# Reshaping a nanobody against a bacterial DUF4440 protein

Our target is a bacterial DUF4440 domain-containing protein: MEQTIIDLSKNKWDWMRERRLEELSNLFHEKAVFVHMGATFSKNEELDVLKSGSILYKNADIQETSVQIIGSTAILLNKIRLVAVVGGNEVTNPFVVTEVYVLQEDQWKLGSMSFTKLLVP

Our starting binder is a 126-residue nanobody, numbered sequentially along its chain: DVQLVESGGGLVQAGGSLRVSCAASGRTSSIFAMGWFRQAPGKEREFVAAIVYIFGSIYYADSVKGRFTISRDSAKNTVYLQMNSLKPEDTAVYYCAAIKIGSGGNAGEEKYYNYWGQGTQVTVSS

The two are predicted to dock like this:
């Protein structure tokens, strides 16, 4: 079960990099919320920024992963170094990314993703 | 849909500082980025600075790098442009603008901005 969530998260990062919108739309819960360092997006807004190229996910270097299964909820934390093009400018950031999955109709759906930037000394 | 109101323009001597503000209201949750553009008399409107809400990405026109700082107060839906070491060639009407989520990718290009303020005059005397 934990490995299923880890694999789903790895696939999600690949789909975001490859801009595979149908796969992402199937993964995202209809009520999903996404937090990007001061901006909160709905599911459709998250997909729209990928579709338009406003965000291009170049490389998510996953350094550490942890998963907690709490009933029908899974909380995954990825420590990553993310290279993205945001508004036409390439940036590299260290994050811990929180991903909350919920079990719906025997399928895990992503209910939330939150980027917490790591402050380096 | 989204309304943008600039404030803080005025007259300042060369070498001085000025801070302009842009307050956003309406459907502010739909905003992807906020930017500042300026237009001097007889010239095309040009990019000054932008802040993209996602990942805190900020960029500046080369002519203002190191002198201007863009920042955001998300609680007030307000973006600021702190202008230091002002030069007479910075004299212009400064426009606040916003990109709607999904409108396209380059915050340095005027064509991607969906919402515009009325402008605020900045005059730098020698």
């Amino acid at each position: 079960m934990e490995q299923t969530i880890i694999d789903l998260s790895k696939n999600k990062w690949d789909w975001m990099r490859e801009r595979r919108l149908e796969e992402l739309s199937n993964l995202f819960h209809e009520k999903a919320v996404f937090v990007h360092m001061g901006a909160t997006f709905s599911k459709n807004e998250e997909l729209d920024v990928l579709k338009s190229g406003s965000i291009l996910y170049k490389n998510a270097d996953i350094q550490e992963t942890s998963v907690q299964i709490i009933g029908s909820t899974a909380i995954l934390l990825n420590k990553i170094r993310l290279v993205a093009v945001v508004g036409g400018n390439e940036v590299t950031n260290p994050f811990v990314v929180t991903e909350v999955y919920v079990l719906q109709e025997d399928q895990w759906k992503l209910g939330s993703m939150s980027f917490t930037k790591l402050l380096v000394p | 849909d989204v309304q943008l109101v600039e404030s803080g323009g005025g007259l300042v001597q060369a070498g001085g500082s000025l801070r302009v503000s842009c307050a956003a209201s309406g459907r502010t949750s739909s905003i992807f980025a906020m930017g500042w553009f300026r237009q001097a008399p007889g010239k095309e409107r040009e990019f000054v600075a932008a802040i993209v809400y996602i990942f805190g990405s900020i960029y500046y026109a080369d002519s203002v790098k190191g002198r201007f700082t863009i920042s955001r107060d998300s609680a007030k839906n307000t973006v600021y442009l702190q202008m230091n070491s002002l030069k007479p060639e910075d004299t212009a009407v400064y426009y606040c603008a916003a990109i709607k989520i999904g409108s396209g990718g380059n915050a340095g290009e005027e064509k991607y901005y969906n919402y515009w303020g009325q402008g605020t005059q900045v005059t730098v005397s020698s």

The target site includes helical residues such as Glu45 and Val49, strand residues such as Phe41, Val86 and Phe95, and loops around His36, Gly53 and Gly87. Every structure and binding effect here is computed, and none is measured. We compare each variant with the best design so far, the incumbent, beginning with a nanobody that has no reliably modelled position on the target.

## 1. S29F

We replace the binder's CDR1 Ser29, whose contacts are unknown, with phenylalanine. As a result, predicted affinity decreases. The binding pose stays uncertain, so we cannot say why.

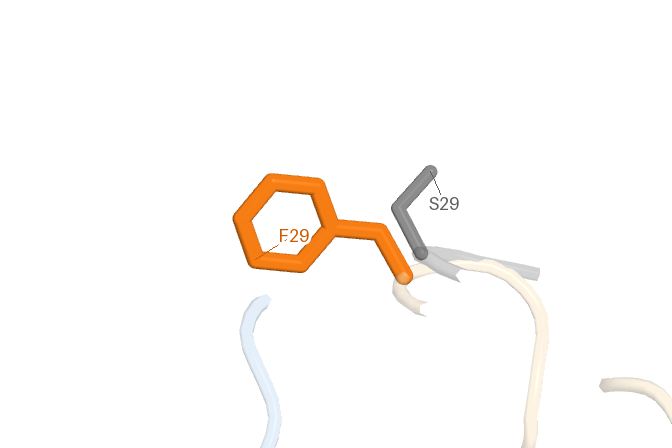
S29F, with no target residue near enough to draw; close-ups show old side chains in gray, new ones in orange and target residues in blue. These views use one predicted model apiece and draw its polar contacts as dashes; only those that persist from model to model count as bonds in the text.

## 2. F55L

In CDR2, the binder's Phe55, also without known partners, becomes leucine. The variant is predicted to preserve affinity. We still have no dependable pose to interpret.

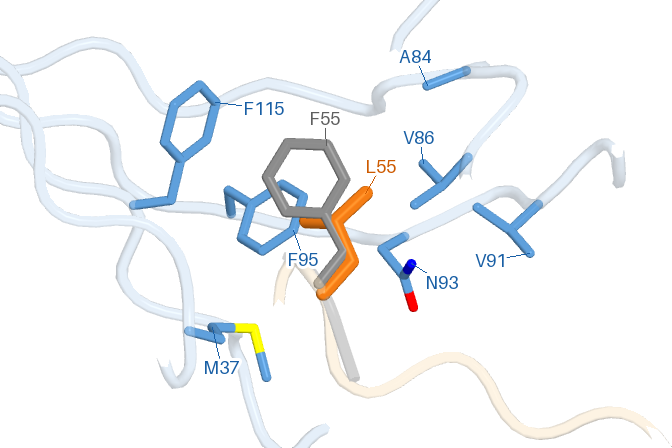
F55L with target residues including Met37, Val86, Phe95 and Phe115.

## 3. I54Q

Next door, the binder's Ile54, likewise unplaced, becomes polar glutamine. Relative to the incumbent, predicted affinity falls. The position may prefer a nonpolar side chain, though we have no trustworthy contacts to check.

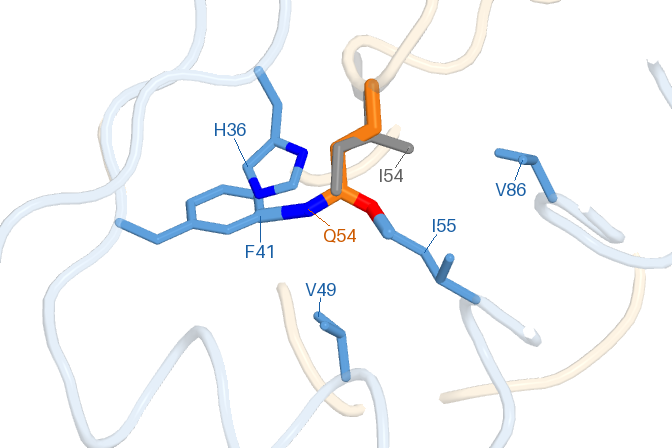
I54Q with target residues including His36, Phe41, Ile55 and Val86.

## 4. G105P

Moving to CDR3, we replace Gly105, whose contacts are unresolved, with proline. Predicted affinity increases sharply, and this becomes the incumbent.

Now we have a credible pose. Pro105 rests on the target's Gly53 and forms a backbone-to-backbone hydrogen bond with its Gly88. Glycine is very flexible, so its replacement may help the loop settle into a shape that fits.

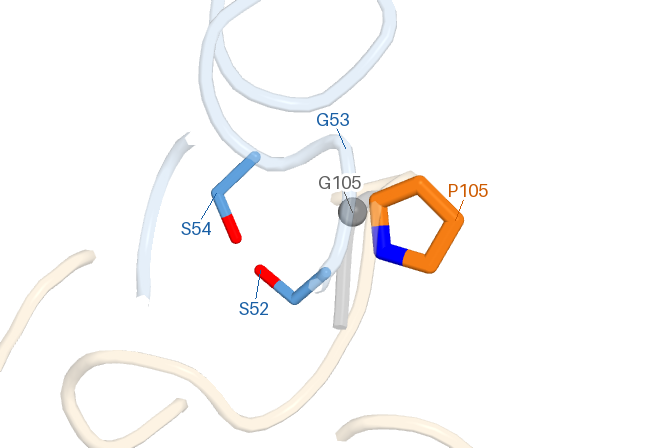
G105P with the target's Ser52, Gly53 and Ser54.

## 5. F55I

The binder's Phe55 now lies against the target's His36, Met37, Leu82, Val86, Phe95 and Phe115, with its backbone hydrogen-bonded to Asn93. We try isoleucine. The variant is computed to be affinity-preserving, and the incumbent stays.

Ile55 keeps only the Met37 contact, while the binder's Val52 and Ser57 let go of the target's Val86. The contacts don't explain why losing so much costs so little.

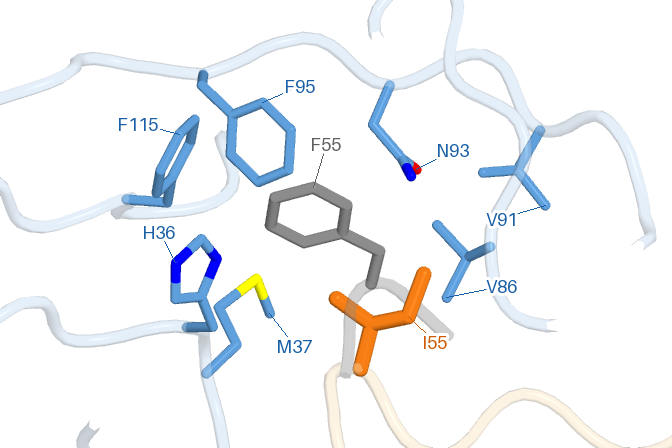
F55I with target residues including His36, Met37, Phe95 and Phe115.

## 6. I101H

In CDR3, Ile101 leans on the target's Phe41 and Glu45. With histidine here, predicted affinity falls steeply. The pose becomes uncertain again. A flat, polar ring is probably a poor substitute for branched hydrocarbon beside Phe41.

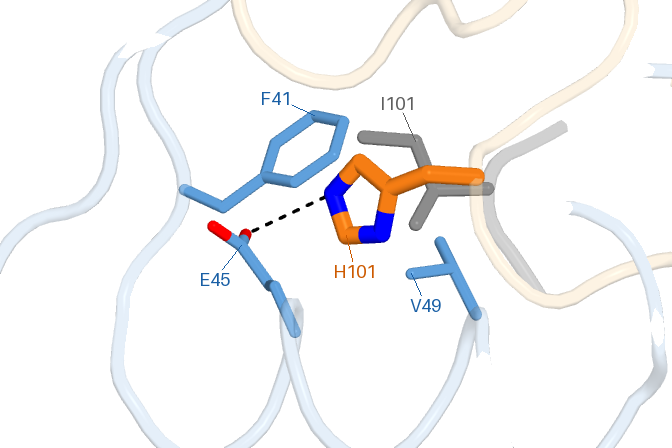
I101H with the target's Phe41, Glu45 and Val49.

## 7. I54K

The binder's Ile54 touches the target's His36, Ile55 and Val86, and we replace it with lysine. As a result, modelled affinity decreases greatly, and no reliable pose remains. Taken with glutamine, this suggests that the largely hydrophobic patch resists long side chains with polar or charged tips.

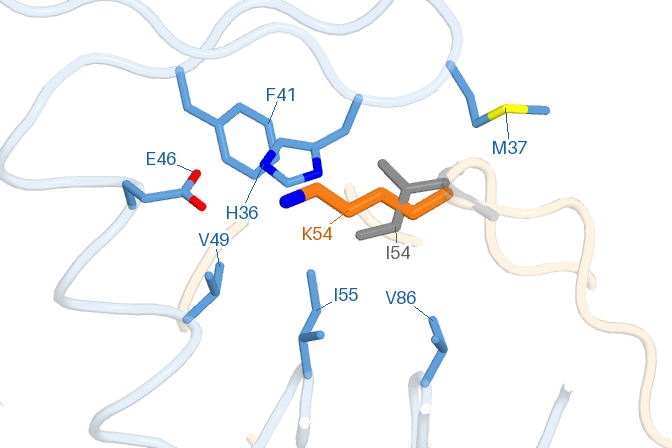
I54K with target residues including His36, Phe41, Ile55 and Val86.

## 8. P105R

The binder's Pro105, which contacts the target's Gly53 and Gly88, becomes arginine. The replacement is predicted to preserve affinity, so we keep proline.

Arg105 retains both contacts and hydrogen-bonds to the target's Ser52 backbone. In CDR2, Ile54 reaches the target's Phe41, Phe55 switches its backbone bond from Asn93 to His36, and Ser57 loses its bond to Val86. Gains and losses may cancel, and proline's ring is apparently not essential.

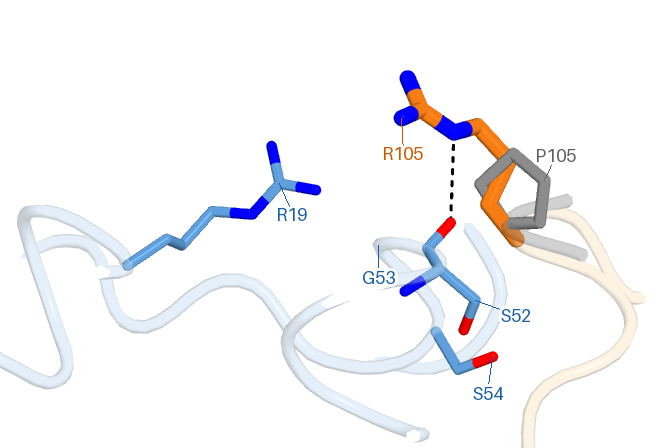
P105R with the target's Arg19, Ser52, Gly53 and Ser54.

## 9. I58S

The backbone of CDR2's Ile58 hydrogen-bonds to the target's Asn89. With serine here, predicted affinity stays level, and the incumbent stands.

Ser58 only grazes Asn89, and the binder's Ser57 loses its bond to the target's Val86 backbone. Neither bond seems crucial.

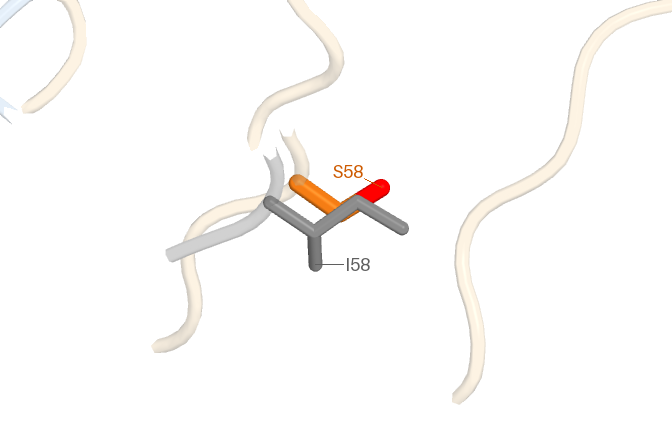
I58S, with no target residue close enough to appear.

## 10. P105L

Back at the binder's Pro105, with its contacts to the target's Gly53 and Gly88, we try leucine. Predicted affinity decreases.

Both contacts survive, CDR2 shifts as it does with arginine, and framework Arg72 gains a hydrogen bond to the target's Gly38 backbone. Leucine offers neither proline's rigidity nor arginine's bond to Ser52, which might matter, but the contacts don't settle it.

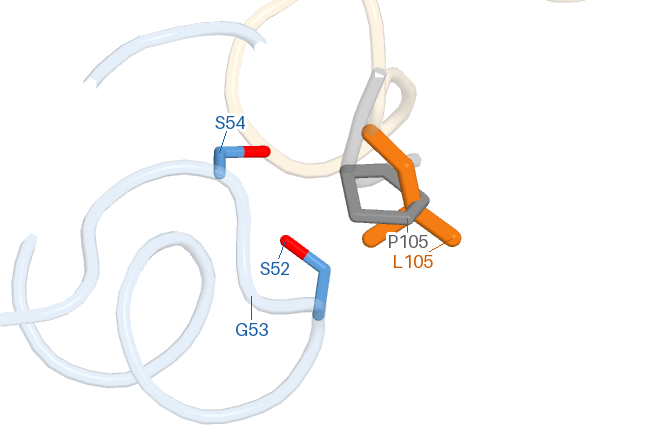
P105L with the target's Ser52, Gly53 and Ser54.

## 11. G102Y and P105T

Here we make two CDR3 replacements. Gly102, which brushes the target's Asp48, Val49 and Ser52, becomes tyrosine, and Pro105, which contacts Gly53 and Gly88, becomes threonine. The variant is predicted to lower affinity severely.

We lose any dependable pose. Tyrosine may crowd the helix, or threonine may reshape the loop; we cannot separate their effects.

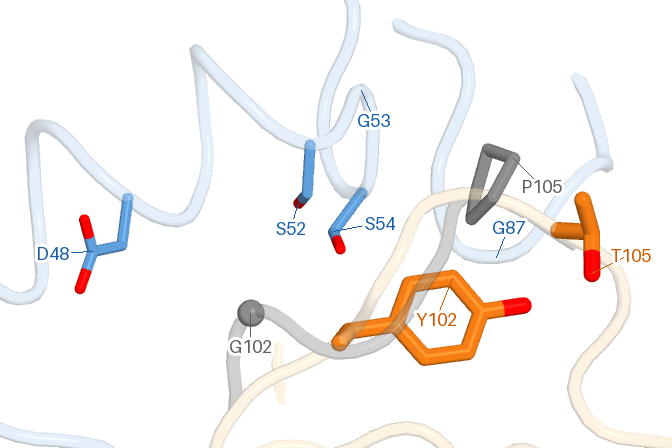
G102Y and P105T with target residues including Asp48, Ser52 and Gly53.

## 12. I54V

We shorten the binder's Ile54, set against the target's His36, Ile55 and Val86, to valine. Predicted affinity rises, and we carry Val54 forward.

It keeps those partners and adds the target's Phe41. Unlike glutamine and lysine, valine remains nonpolar, and its smaller size may let the loop sit more snugly.

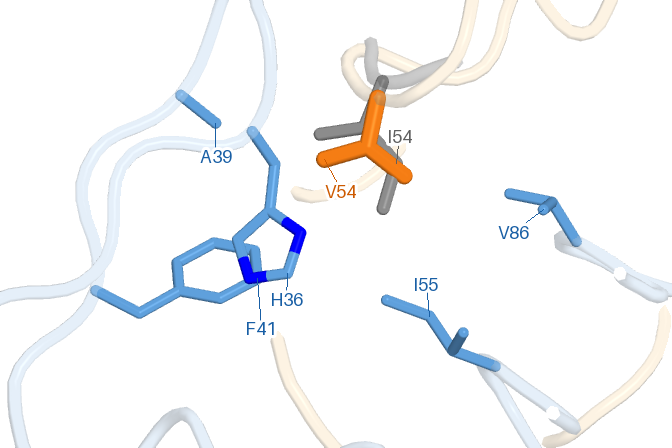
I54V with target residues including His36, Phe41, Ile55 and Val86.

## 13. F55W

The binder's Phe55 now touches the target's Tyr57 as well as His36, Met37, Leu82, Val86, Phe95 and Phe115, and its backbone still bonds to Asn93. We enlarge it to tryptophan. Predicted affinity increases greatly, giving us a new incumbent.

Trp55 gives up Met37 and Asn93 but reaches Ala84 and Val91, and it hydrogen-bonds to His36 through both backbone and side chain. The binder's Ser57 and Ile58 lose their bonds to the target's Val86 and Asn89. Leucine, isoleucine and phenylalanine fare alike here, so tryptophan's advantage probably comes from its broader ring and its hydrogen-bond donor, which all three lack.

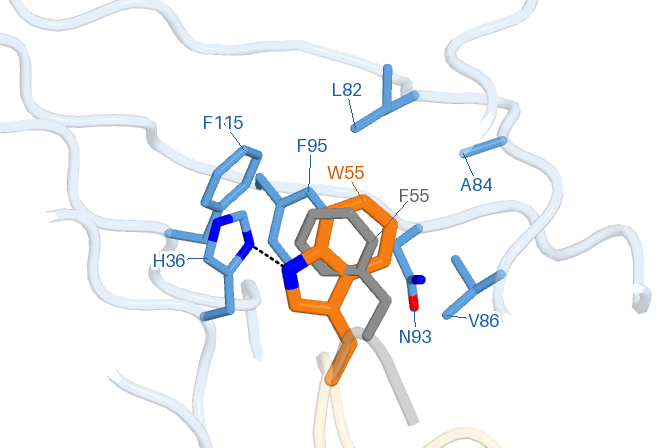
F55W with target residues including His36, Leu82, Ala84, Phe95 and Phe115.

## 14. A107Q

CDR3's Ala107 shares a backbone-to-backbone hydrogen bond with the target's Gly87. We replace it with glutamine. The variant is computed to be strongly affinity-lowering.

Yet Gln107 keeps that bond, adds another to Gly87's backbone and nestles against that residue. The added contacts leave this large loss unexplained.

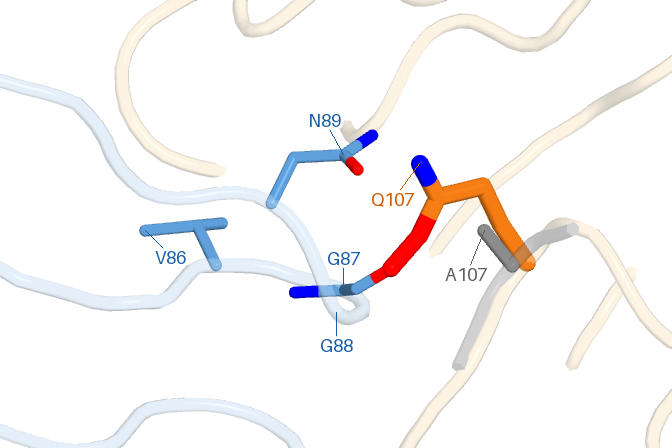
A107Q with the target's Val86, Gly87, Gly88 and Asn89.

## 15. Y59W

In CDR2, Tyr59 hydrogen-bonds to the target's Val86 backbone and rests on Asn89. With tryptophan here, predicted affinity stays level, so tyrosine remains.

Trp59 loses the bond but touches the target's Val91 as well as Asn89, plausibly an even trade.

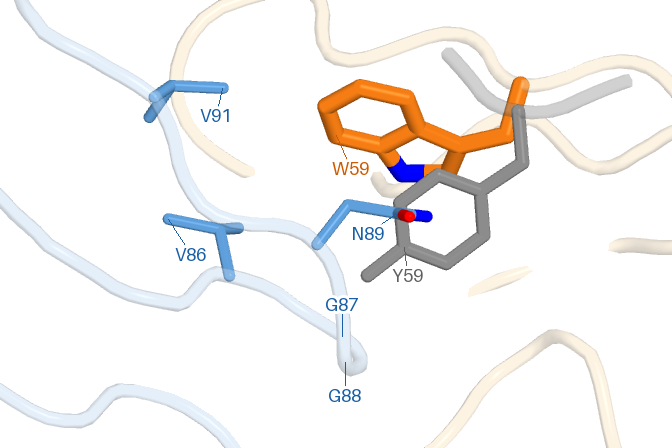
Y59W with target residues including Val86, Asn89 and Val91.

## 16. M34T and S57T

Two binder residues become threonine: CDR1's Met34, which has no lasting target contact, and CDR2's Ser57, which just skims the target's Val86. As a result, predicted affinity increases, and we keep both.

Thr57 sits against Val86, perhaps thanks to its extra methyl group. Thr34 makes no stable contact but could influence loop shape, so we cannot credit either alone.

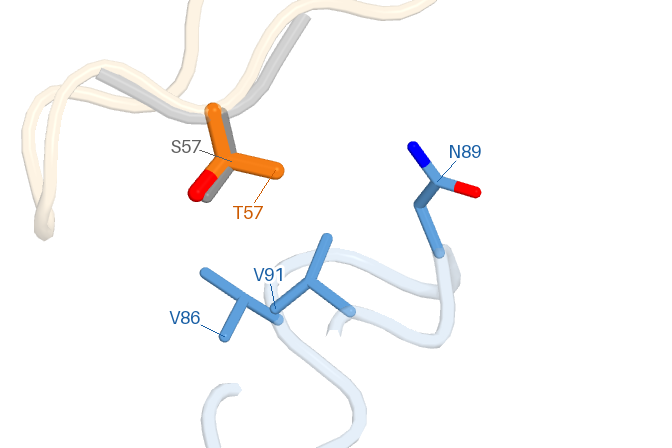
S57T with the target's Val86, Asn89 and Val91.

## What this target wants

The best design carries M34T, I54V, F55W, S57T and G105P. It has a confidently modelled interface and is predicted to bind far better than the starting nanobody.

Its sequence is: DVQLVESGGGLVQAGGSLRVSCAASGRTSSIFATGWFRQAPGKEREFVAAIVYVWGTIYYADSVKGRFTISRDSAKNTVYLQMNSLKPEDTAVYYCAAIKIGSGPNAGEEKYYNYWGQGTQVTVSS

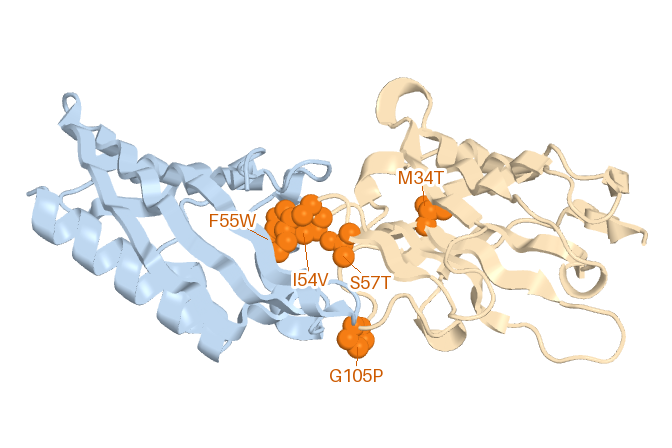
The final complex, with the target pale blue, the binder pale orange and side chains that differ from the start as orange spheres.

In CDR2, the predictions favor tryptophan at 55, filling the target's hydrophobic surface around Leu82, Phe95 and Phe115 while hydrogen-bonding to His36. Beside it, they favor a small, nonpolar valine at 54. The binder's Val52 and Thr57 also cover the target's Val86, with threonine supported only alongside M34T. Positions 58 and 59 tolerate the replacements tried.

In CDR3, the predictions favor isoleucine at 101 against the target's Phe41, proline or arginine at 105, and a small alanine at 107. This loop forms backbone hydrogen bonds with the target's Ser54, Gly87 and Gly88. CDR1's Phe32 adds packing around the target's Phe41 and Val49, and framework Arg72 bonds to its Gly38 backbone, though neither was varied.

The predictions discourage long polar or charged side chains at binder position 54, histidine at 101, glycine or leucine at 105, glutamine at 107, and Tyr102 combined with Thr105. Phenylalanine at 29 also fares worse, though only tested without a reliable pose. Overall, they favor well-fitted hydrophobic side chains supported by backbone hydrogen bonds, and extra contacts alone do not ensure better predicted binding.